# Mutations in a nanobody designed against HypA

The target is the bacterial hydrogenase maturation factor HypA.

Target sequence: MHEASIVQSLIDLVRENVPEGSRVRKVHVRVGLLTGISPDSMQFYFEILREGTPCEEADLAVALEPLKAECESCGRQMMLDEPLWLCPHCGGSRLRFANGDELNLSSIEVEDGENLHA

Starting nanobody, numbered sequentially along its chain: QVQLQESGGGLVQPGGSLRLSCAASGLISVVNSMSWYRQAPGKERELVATTKALSSGTQYADSVKGRFTISRDNAKNTVSLQMNSLKPEDTAVYYCNLKESTIIGSTDYWGQGTQVTVSS

Predicted complex (target, then binder):
Amino acid sequence: MHEASIVQSLIDLVRENVPEGSRVRKVHVRVGLLTGISPDSMQFYFEILREGTPCEEADLAVALEPLKAECESCGRQMMLDEPLWLCPHCGGSRLRFANGDELNLSSIEVEDGENLHA
Amino acid sequence: QVQLQESGGGLVQPGGSLRLSCAASGLISVVNSMSWYRQAPGKERELVATTKALSSGTQYADSVKGRFTISRDNAKNTVSLQMNSLKPEDTAVYYCNLKESTIIGSTDYWGQGTQVTVSS
Repeated sequence: MHEASIVQSLIDLVRENVPEGSRVRKVHVRVGLLTGISPDSMQFYFEILREGTPCEEADLAVALEPLKAECESCGRQMMLDEPLWLCPHCGGSRLRFANGDELNLSSIEVEDGENLHA
Repeated sequence: QVQLQESGGGLVQPGGSLRLSCAASGLISVVNSMSWYRQAPGKERELVATTKALSSGTQYADSVKGRFTISRDNAKNTVSLQMNSLKPEDTAVYYCNLKESTIIGSTDYWGQGTQVTVSS
């Protein structure tokens, strides 16, 4: 999924779910490492696509979720800050990932309204 | 991941009241709806009431309008169903449902159910 269309979907999701006439201050998203999505690209498209929406003056905060992995060869469990396909402990090629596809709207901060946190 | 804890079921006489509660933990998205469903013996599960985290929109089945009230506490991620003027036909297992929406799709989570019995 291309970052521009992801950011458009995010802005649409926010617009559909805040009170009419709201001004959004900040949007927090969590992004999985296996999505291949660049936080910098999301920031770039957010600044372009937010015009004329409740997010027009909002900041976007993008957090990359650590990748939870288990090596099927040696049995070790690990948290990774980047995707690896070889086990760093034993060199095995059978890493199983428990997550990595996150694309979650984790909180919305609204000017003069209720802030929402997941 | 997401866990739902239901409470408040029981046995009540016709015309009585009960309050169901469901607390959600482990949520990852602020875009979600919490709903109550019910299933009577031999019948399909049906929607009773629903509400959303981000808006005040609520919806009710026609059979419960005016008698049941759904409410939500966003700080606790808890939904309640106030059931008044209960009738024998309200007898069912009541299930809490949470639909959590992400940018690319949604996932349903279900509670274990709580029995409501309205007996004359």

Nothing here is measured in a laboratory: structures and effects on binding alike are computed predictions.

## Variant 1: p.Ser55Met

Ser55, in the binder's CDR2, only grazes target Asn17 and is changed to methionine. Predicted binding stays about the same, so the starting nanobody remains the working design. The longer side chain does rest against Asn17, but a flexible nonpolar group probably gains little from meeting a polar amide.

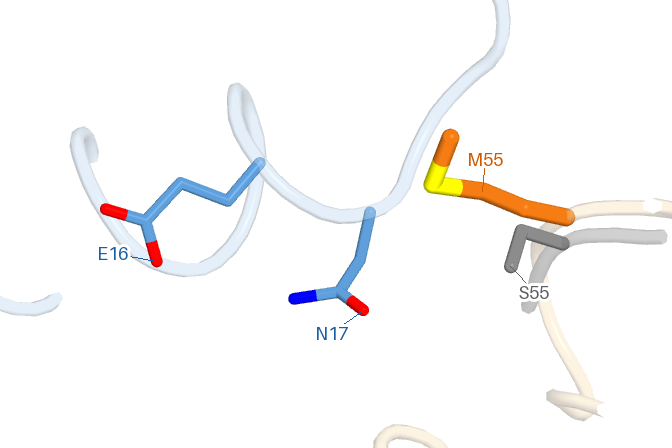
The p.Ser55Met site, with the old side chain in gray, the new one in orange and target Glu16 and Asn17 in blue. Each close-up shows one of several predicted models, with close polar atoms joined by dashes; a bond that most other predictions lack is treated as absent in the text.

## Variant 2: p.Ser55Asp

The same serine beside target Asn17 becomes a negatively charged aspartate. This variant comes out level in the prediction and is not kept. Asp55 makes no lasting contact with HypA, which suggests that its charge stays in solvent at little cost.

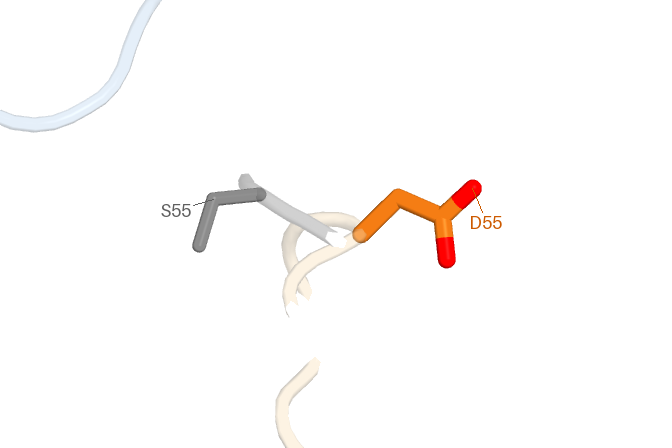
The p.Ser55Asp site, with no target residue near enough to be drawn.

## Variant 3: p.Ile103Trp

Binder Ile103, in CDR3, nestles against target Ser9 and Leu10 on a helix and Leu103 on a strand, and shares a backbone hydrogen bond with that Leu103. With tryptophan here, the nanobody is predicted to bind far more weakly, and isoleucine stays. The modelled complex is too uncertain for new contacts to be read. The indole is probably too bulky for the space between helix and strand.

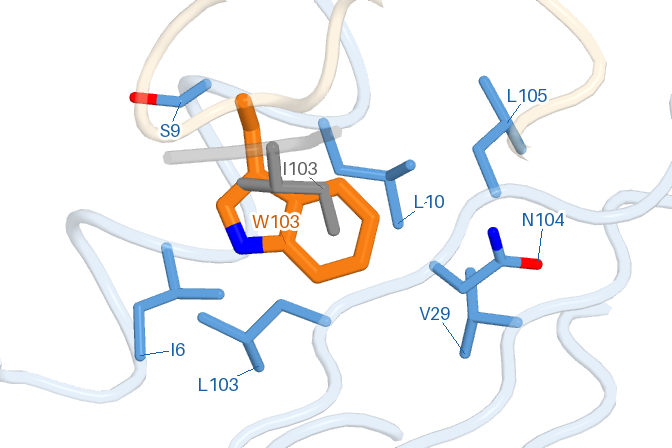
The mutation p.Ile103Trp among target Ile6, Ser9, Leu10, Val29 and Leu103.

## Variant 4: p.Leu27Tyr

Tyrosine replaces the binder's CDR1 residue Leu27, which brushes target Ala118. The result is a poorer predicted binder and is set aside. It has no reliable placement on HypA, and so faint an original contact does not explain the loss.

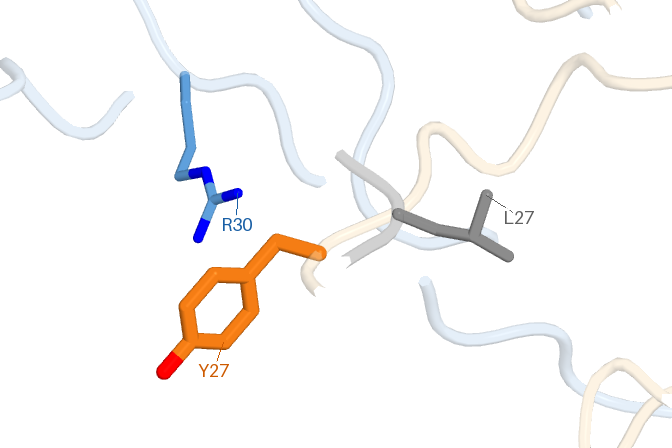
The p.Leu27Tyr variant laid onto the earlier design's pose, near target Arg30.

## Variant 5: p.Val31Leu

Val31 in CDR1 sits against target Leu13, Asn17 and Leu105, and leucine adds one carbon to it. The variant falls far behind in the prediction, so valine is retained. No trustworthy arrangement of the complex emerges. Since both residues are hydrophobic, shape is the likely issue: the longer side chain may not fit where compact valine does.

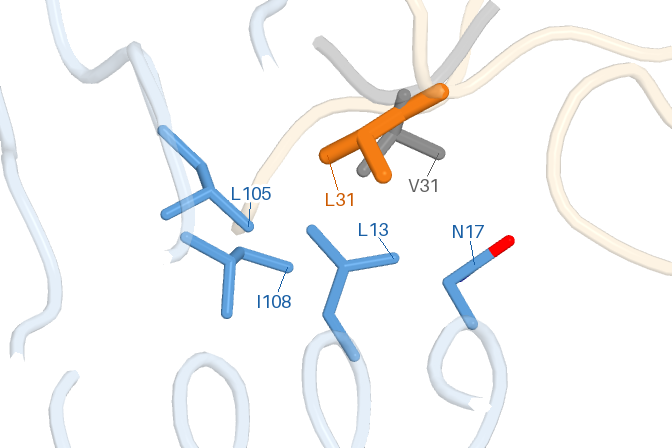
The mutation p.Val31Leu beside target Leu13, Asn17, Leu105 and Ile108.

## Variant 6: p.Ile104Phe

Binder Ile104, in CDR3, touches target Met1 and Leu103 and is exchanged for phenylalanine. The mutation is predicted to diminish binding greatly and is dropped. Where the ring would sit is uncertain, but a broad, flat group may suit this nonpolar patch less well than a branched aliphatic one.

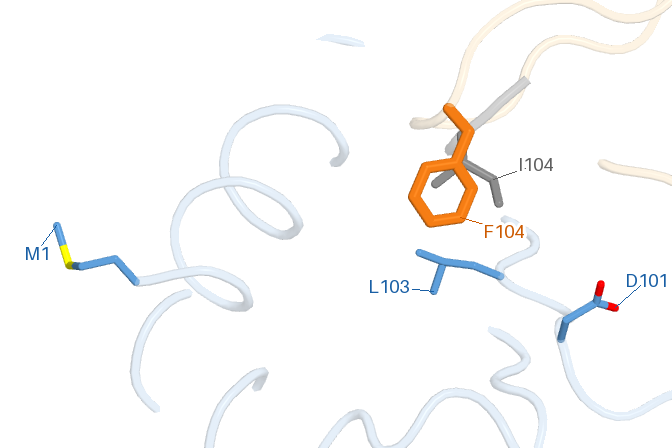
The p.Ile104Phe site with target Met1, Asp101 and Leu103.

## Variant 7: p.Ser55Asn

Asparagine takes the place of binder Ser55, with its faint contact to target Asn17. The prediction is essentially unchanged, and the working design keeps serine. Like aspartate, Asn55 finds no steady partner, so short polar side chains appear interchangeable here.

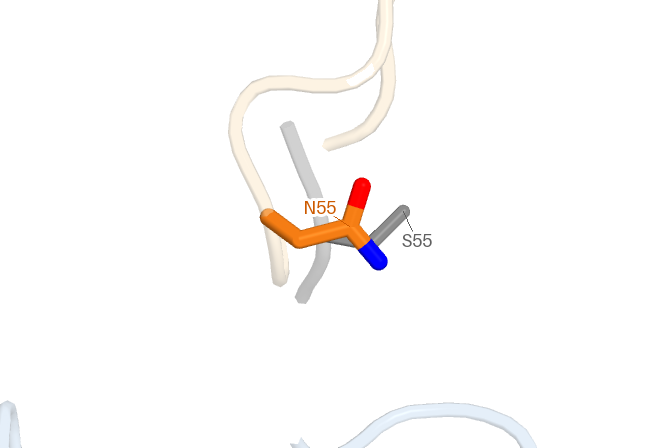
The p.Ser55Asn site, where no target residue lies close enough to show.

## Variant 8: p.Ser29Leu

The binder's Ser29, in CDR1, forms a hydrogen bond to the backbone of target Leu105 and is mutated to leucine. This variant is predicted to bind better and becomes the working design.

Leu29 itself only skims target Asn104. The serine's bond is gone, and binder Val30 loses its backbone hydrogen bond with target Leu105 as well as its packing against Leu105 and Ser107. In exchange, binder Lys52 bonds to the backbone of target Glu16, and binder Ile103 gains contact with target Val29 and Asn104. The benefit seems to come from a shift in how the nanobody sits, more than from the leucine's own contact.

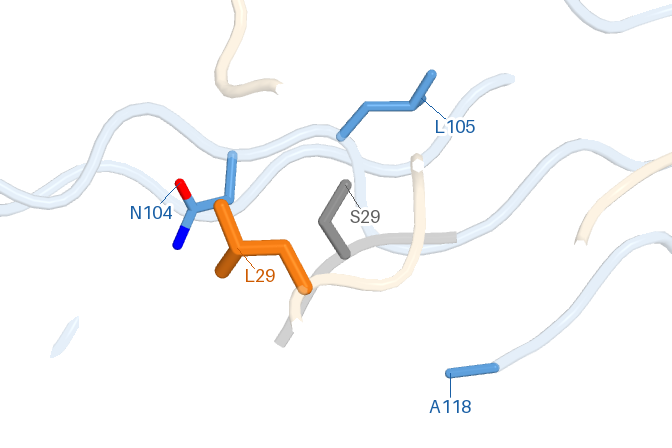
The mutation p.Ser29Leu near target Asn104, Leu105 and Ala118.

## Variant 9: p.Leu29His

Binder Leu29, lightly touching target Asn104, now becomes histidine. The nanobody is predicted to bind much worse, and leucine stays. No dependable model of the complex results. A polar ring may be incompatible with the seating that leucine allows, though the contacts cannot show this.

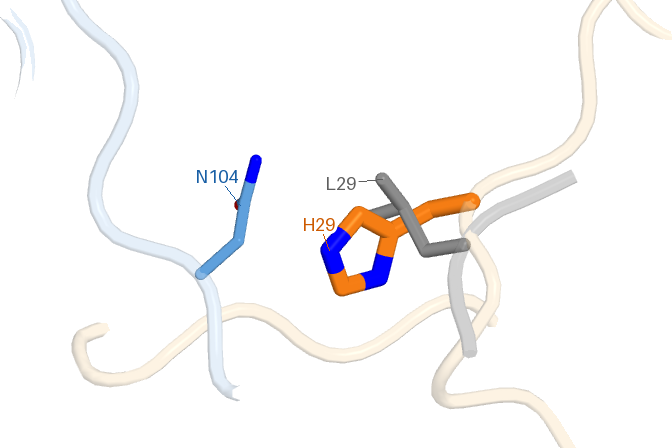
The p.Leu29His site next to target Asn104.

## Variant 10: p.Lys52Ser

Lys52 in CDR2, which donates a hydrogen bond to the backbone of target Glu16, is shortened to serine. The variant comes out behind in the prediction and is not carried forward. Ser52 has no persistent contact with HypA, and binder Ile104 parts from target Met1. Serine can donate a hydrogen bond too, but presumably lacks the reach.

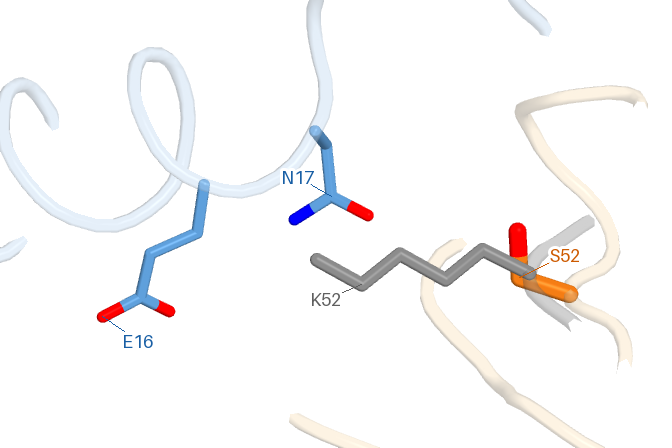
The mutation p.Lys52Ser with target Glu16 and Asn17.

## Variant 11: p.Leu29Thr

Threonine is substituted for binder Leu29, at the fringe of target Asn104. This version is predicted to bind more weakly and is discarded. Thr29 brushes Asn104 just as leucine does, so the contacts leave the difference unexplained. Serine, histidine and threonine all trail leucine, which hints at a preference for a nonpolar side chain.

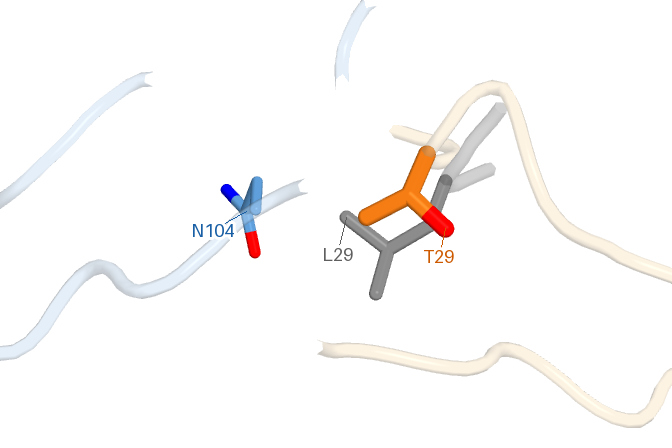
The p.Leu29Thr site beside target Asn104.

## Variant 12: p.Ile103Val

In the working design, Ile103 contacts target Ile6, Ser9, Leu10, Val29, Leu103 and Asn104. Trimming it to valine is predicted to diminish binding, so isoleucine remains. Val103 keeps the backbone hydrogen bond but no longer reaches target Val29 or Asn104, and binder Ile104 loses target Met1. Valine probably underfills a pocket that tryptophan overfills.

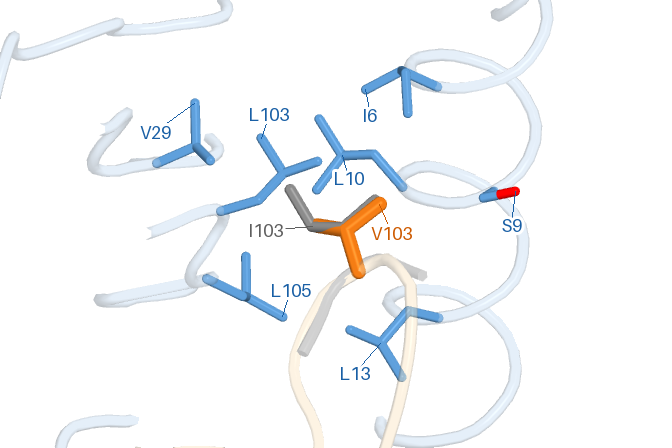
The mutation p.Ile103Val among target Ile6, Ser9, Leu10, Val29 and Leu103.

## Variant 13: p.Gly57Leu

Gly57 in CDR2 has no regular contact with HypA and is replaced by leucine. The variant comes out ahead in the prediction, and Leu57 joins Leu29 in the working design. The new side chain just reaches target Val18, while binder Ile104 loses its contact with target Met1. A little added hydrophobic contact or a less flexible loop could account for the gain, but the contacts alone are thin evidence.

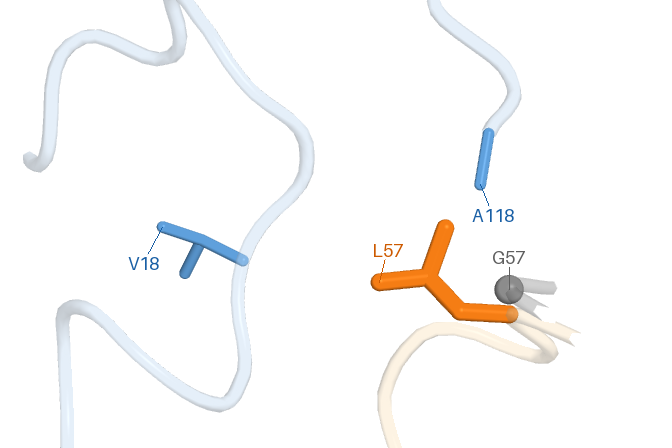
The p.Gly57Leu site with target Val18 and Ala118.

## Variant 14: p.Lys52Met

Binder Lys52, still bonded to the backbone of target Glu16, is changed to methionine, which is similar in length but uncharged. This makes a poorer predicted binder, and lysine is kept. Met52 leans on Glu16 without forming the hydrogen bond. Taken with the serine variant, this suggests that the position needs both reach and a donor at the tip.

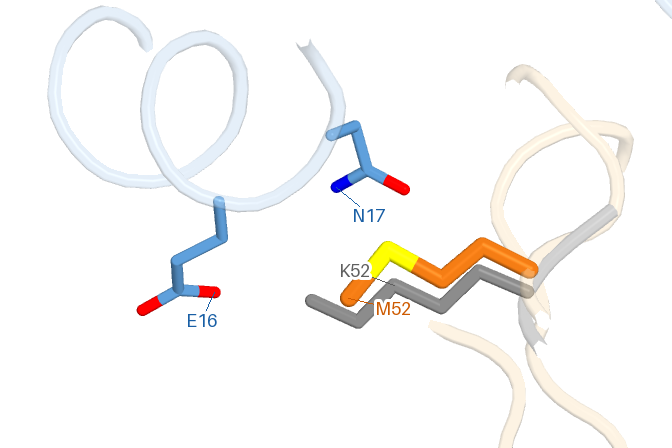
The mutation p.Lys52Met near target Glu16 and Asn17.

## Variant 15: p.Ser55Phe

Binder Ser55 now makes glancing contact with target Asn17 and Pro19, and it becomes phenylalanine. The nanobody is predicted to bind more tightly, and the mutation enters the working design.

The ring lies against target Val18 and Pro19 in a loop and Ile108 and Val110 on a strand. Its neighbours engage too: binder Leu54 meets target Ile108, and binder Leu57 settles against target Asn17 and Val18. Covering this hydrophobic patch is the likely source of the gain. Methionine, aspartate and asparagine were tried here before Leu29 and Leu57 were present, so the ring's advantage may depend partly on that setting.

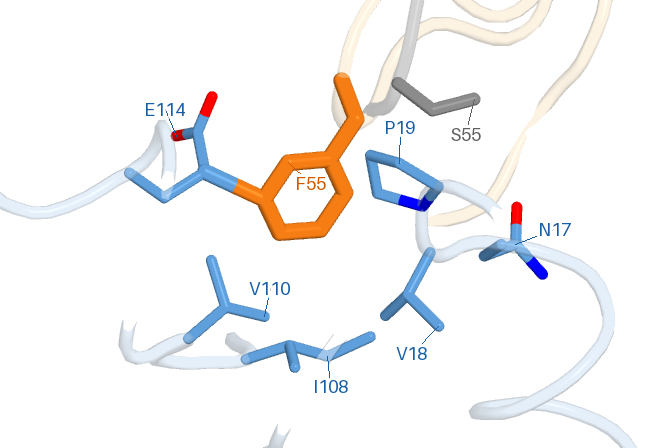
The p.Ser55Phe site with target Asn17, Val18, Pro19, Ile108 and Val110.

## Variant 16: p.Leu54Arg

Arginine replaces Leu54 in CDR2, which rests on target Ile108. The variant is predicted to bind worse and is not adopted. Arg54 lies against target Leu116 instead, and binder Val30 picks up target Leu116, His117 and Ala118. Meanwhile binder Lys52 loses its bond to target Glu16, and binder Phe55 loses target Ile108. The charged side chain seems to avoid the hydrophobic patch and unsettle CDR2, and the added contacts with HypA's tail do not compensate.

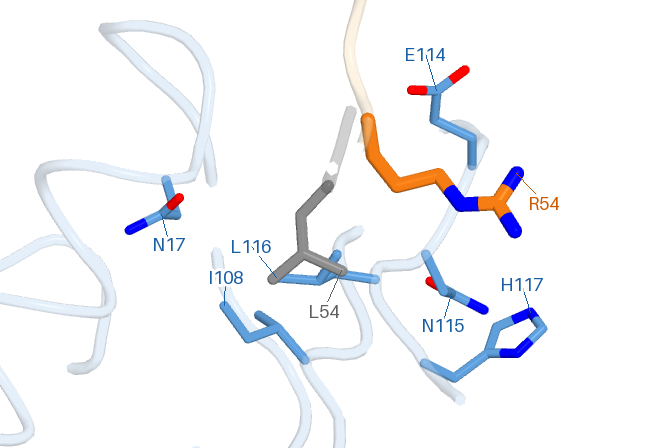
The mutation p.Leu54Arg near target Ile108, Glu114, Leu116 and His117.

## Variant 17: p.Ile104Asp

Binder Ile104, which in the current model touches both target Met1 and Leu103, is mutated to aspartate. A much poorer predicted binder results, so isoleucine stays. The variant cannot be placed on HypA with confidence. A carboxylate would probably have to shed water against these nonpolar side chains and gain little in return.

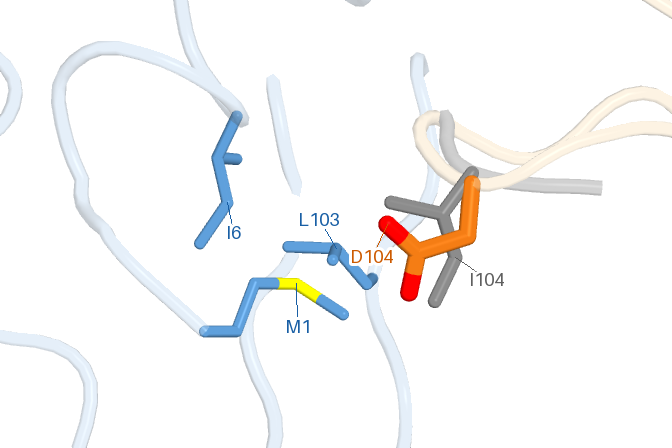
The p.Ile104Asp site with target Met1, Ile6 and Leu103.

## Variant 18: p.Ser101Phe

Ser101 in CDR3, just within reach of target Leu13, is exchanged for phenylalanine. The variant is predicted to bind about as well as the working design, which is left unchanged. Phe101 makes fuller contact with Leu13, so an added hydrophobic contact does not guarantee a gain. Perhaps much of the ring remains exposed.

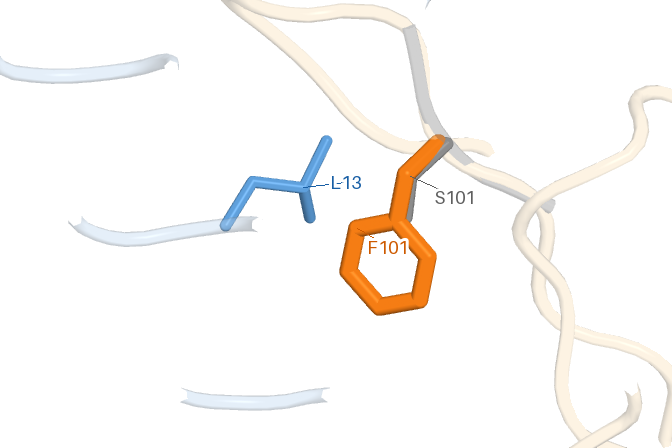
The mutation p.Ser101Phe beside target Leu13.

## Variant 19: p.Thr102Ile

Binder Thr102, in CDR3, lightly contacts target Leu13, Leu103 and Asn104 and becomes isoleucine. The variant comes out far behind in the prediction and is not kept. Its position on HypA is uncertain, and the light original contacts do not explain so large a loss. One possibility is that the larger side chain, lacking a hydroxyl, disturbs the loop that presents Ile103 and Ile104.

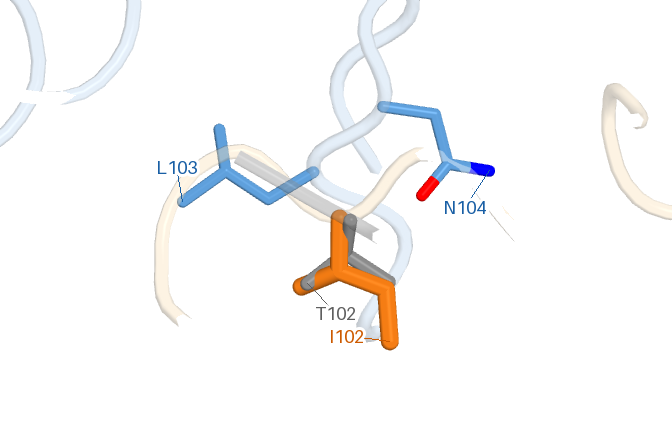
The p.Thr102Ile site near target Leu103 and Asn104.

## The final design

The best design overall carries p.Ser29Leu, p.Gly57Leu and p.Ser55Phe. It is predicted to bind far better than the starting nanobody, and its interface is modelled with confidence.

Final sequence: QVQLQESGGGLVQPGGSLRLSCAASGLILVVNSMSWYRQAPGKERELVATTKALFSLTQYADSVKGRFTISRDNAKNTVSLQMNSLKPEDTAVYYCNLKESTIIGSTDYWGQGTQVTVSS

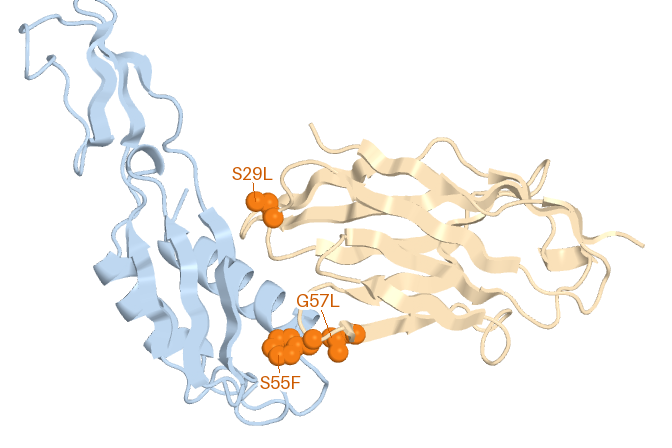
The whole final complex, with HypA in pale blue, the nanobody in pale orange and the side chains that differ from the start as orange spheres.

## What HypA wants from a binder

The predictions favor a largely hydrophobic interface with closely fitted side chains. In CDR3, Ile103 sits between the target's helix and strands and pairs its backbone with target Leu103, while Ile104 covers target Met1 and Leu103. In CDR1, compact Val31 meets target Leu13 and Leu105, and leucine is the preferred residue among those tried at position 29, apparently for indirect reasons.

In CDR2, the predictions favor an aromatic ring at position 55 with leucines at 54 and 57, together covering target Val18, Pro19, Ile108 and Val110. Binder position 52 does best with a long hydrogen bond donor that reaches the backbone of target Glu16.

They disfavor extra bulk at binder positions 31, 103 and 104, a smaller residue at 103, a charge like that of arginine at 54 or aspartate at 104, and polar residues at 29. They also favor leaving binder Leu27 and Thr102 in place, since a residue that makes little contact with the target is not necessarily free to change.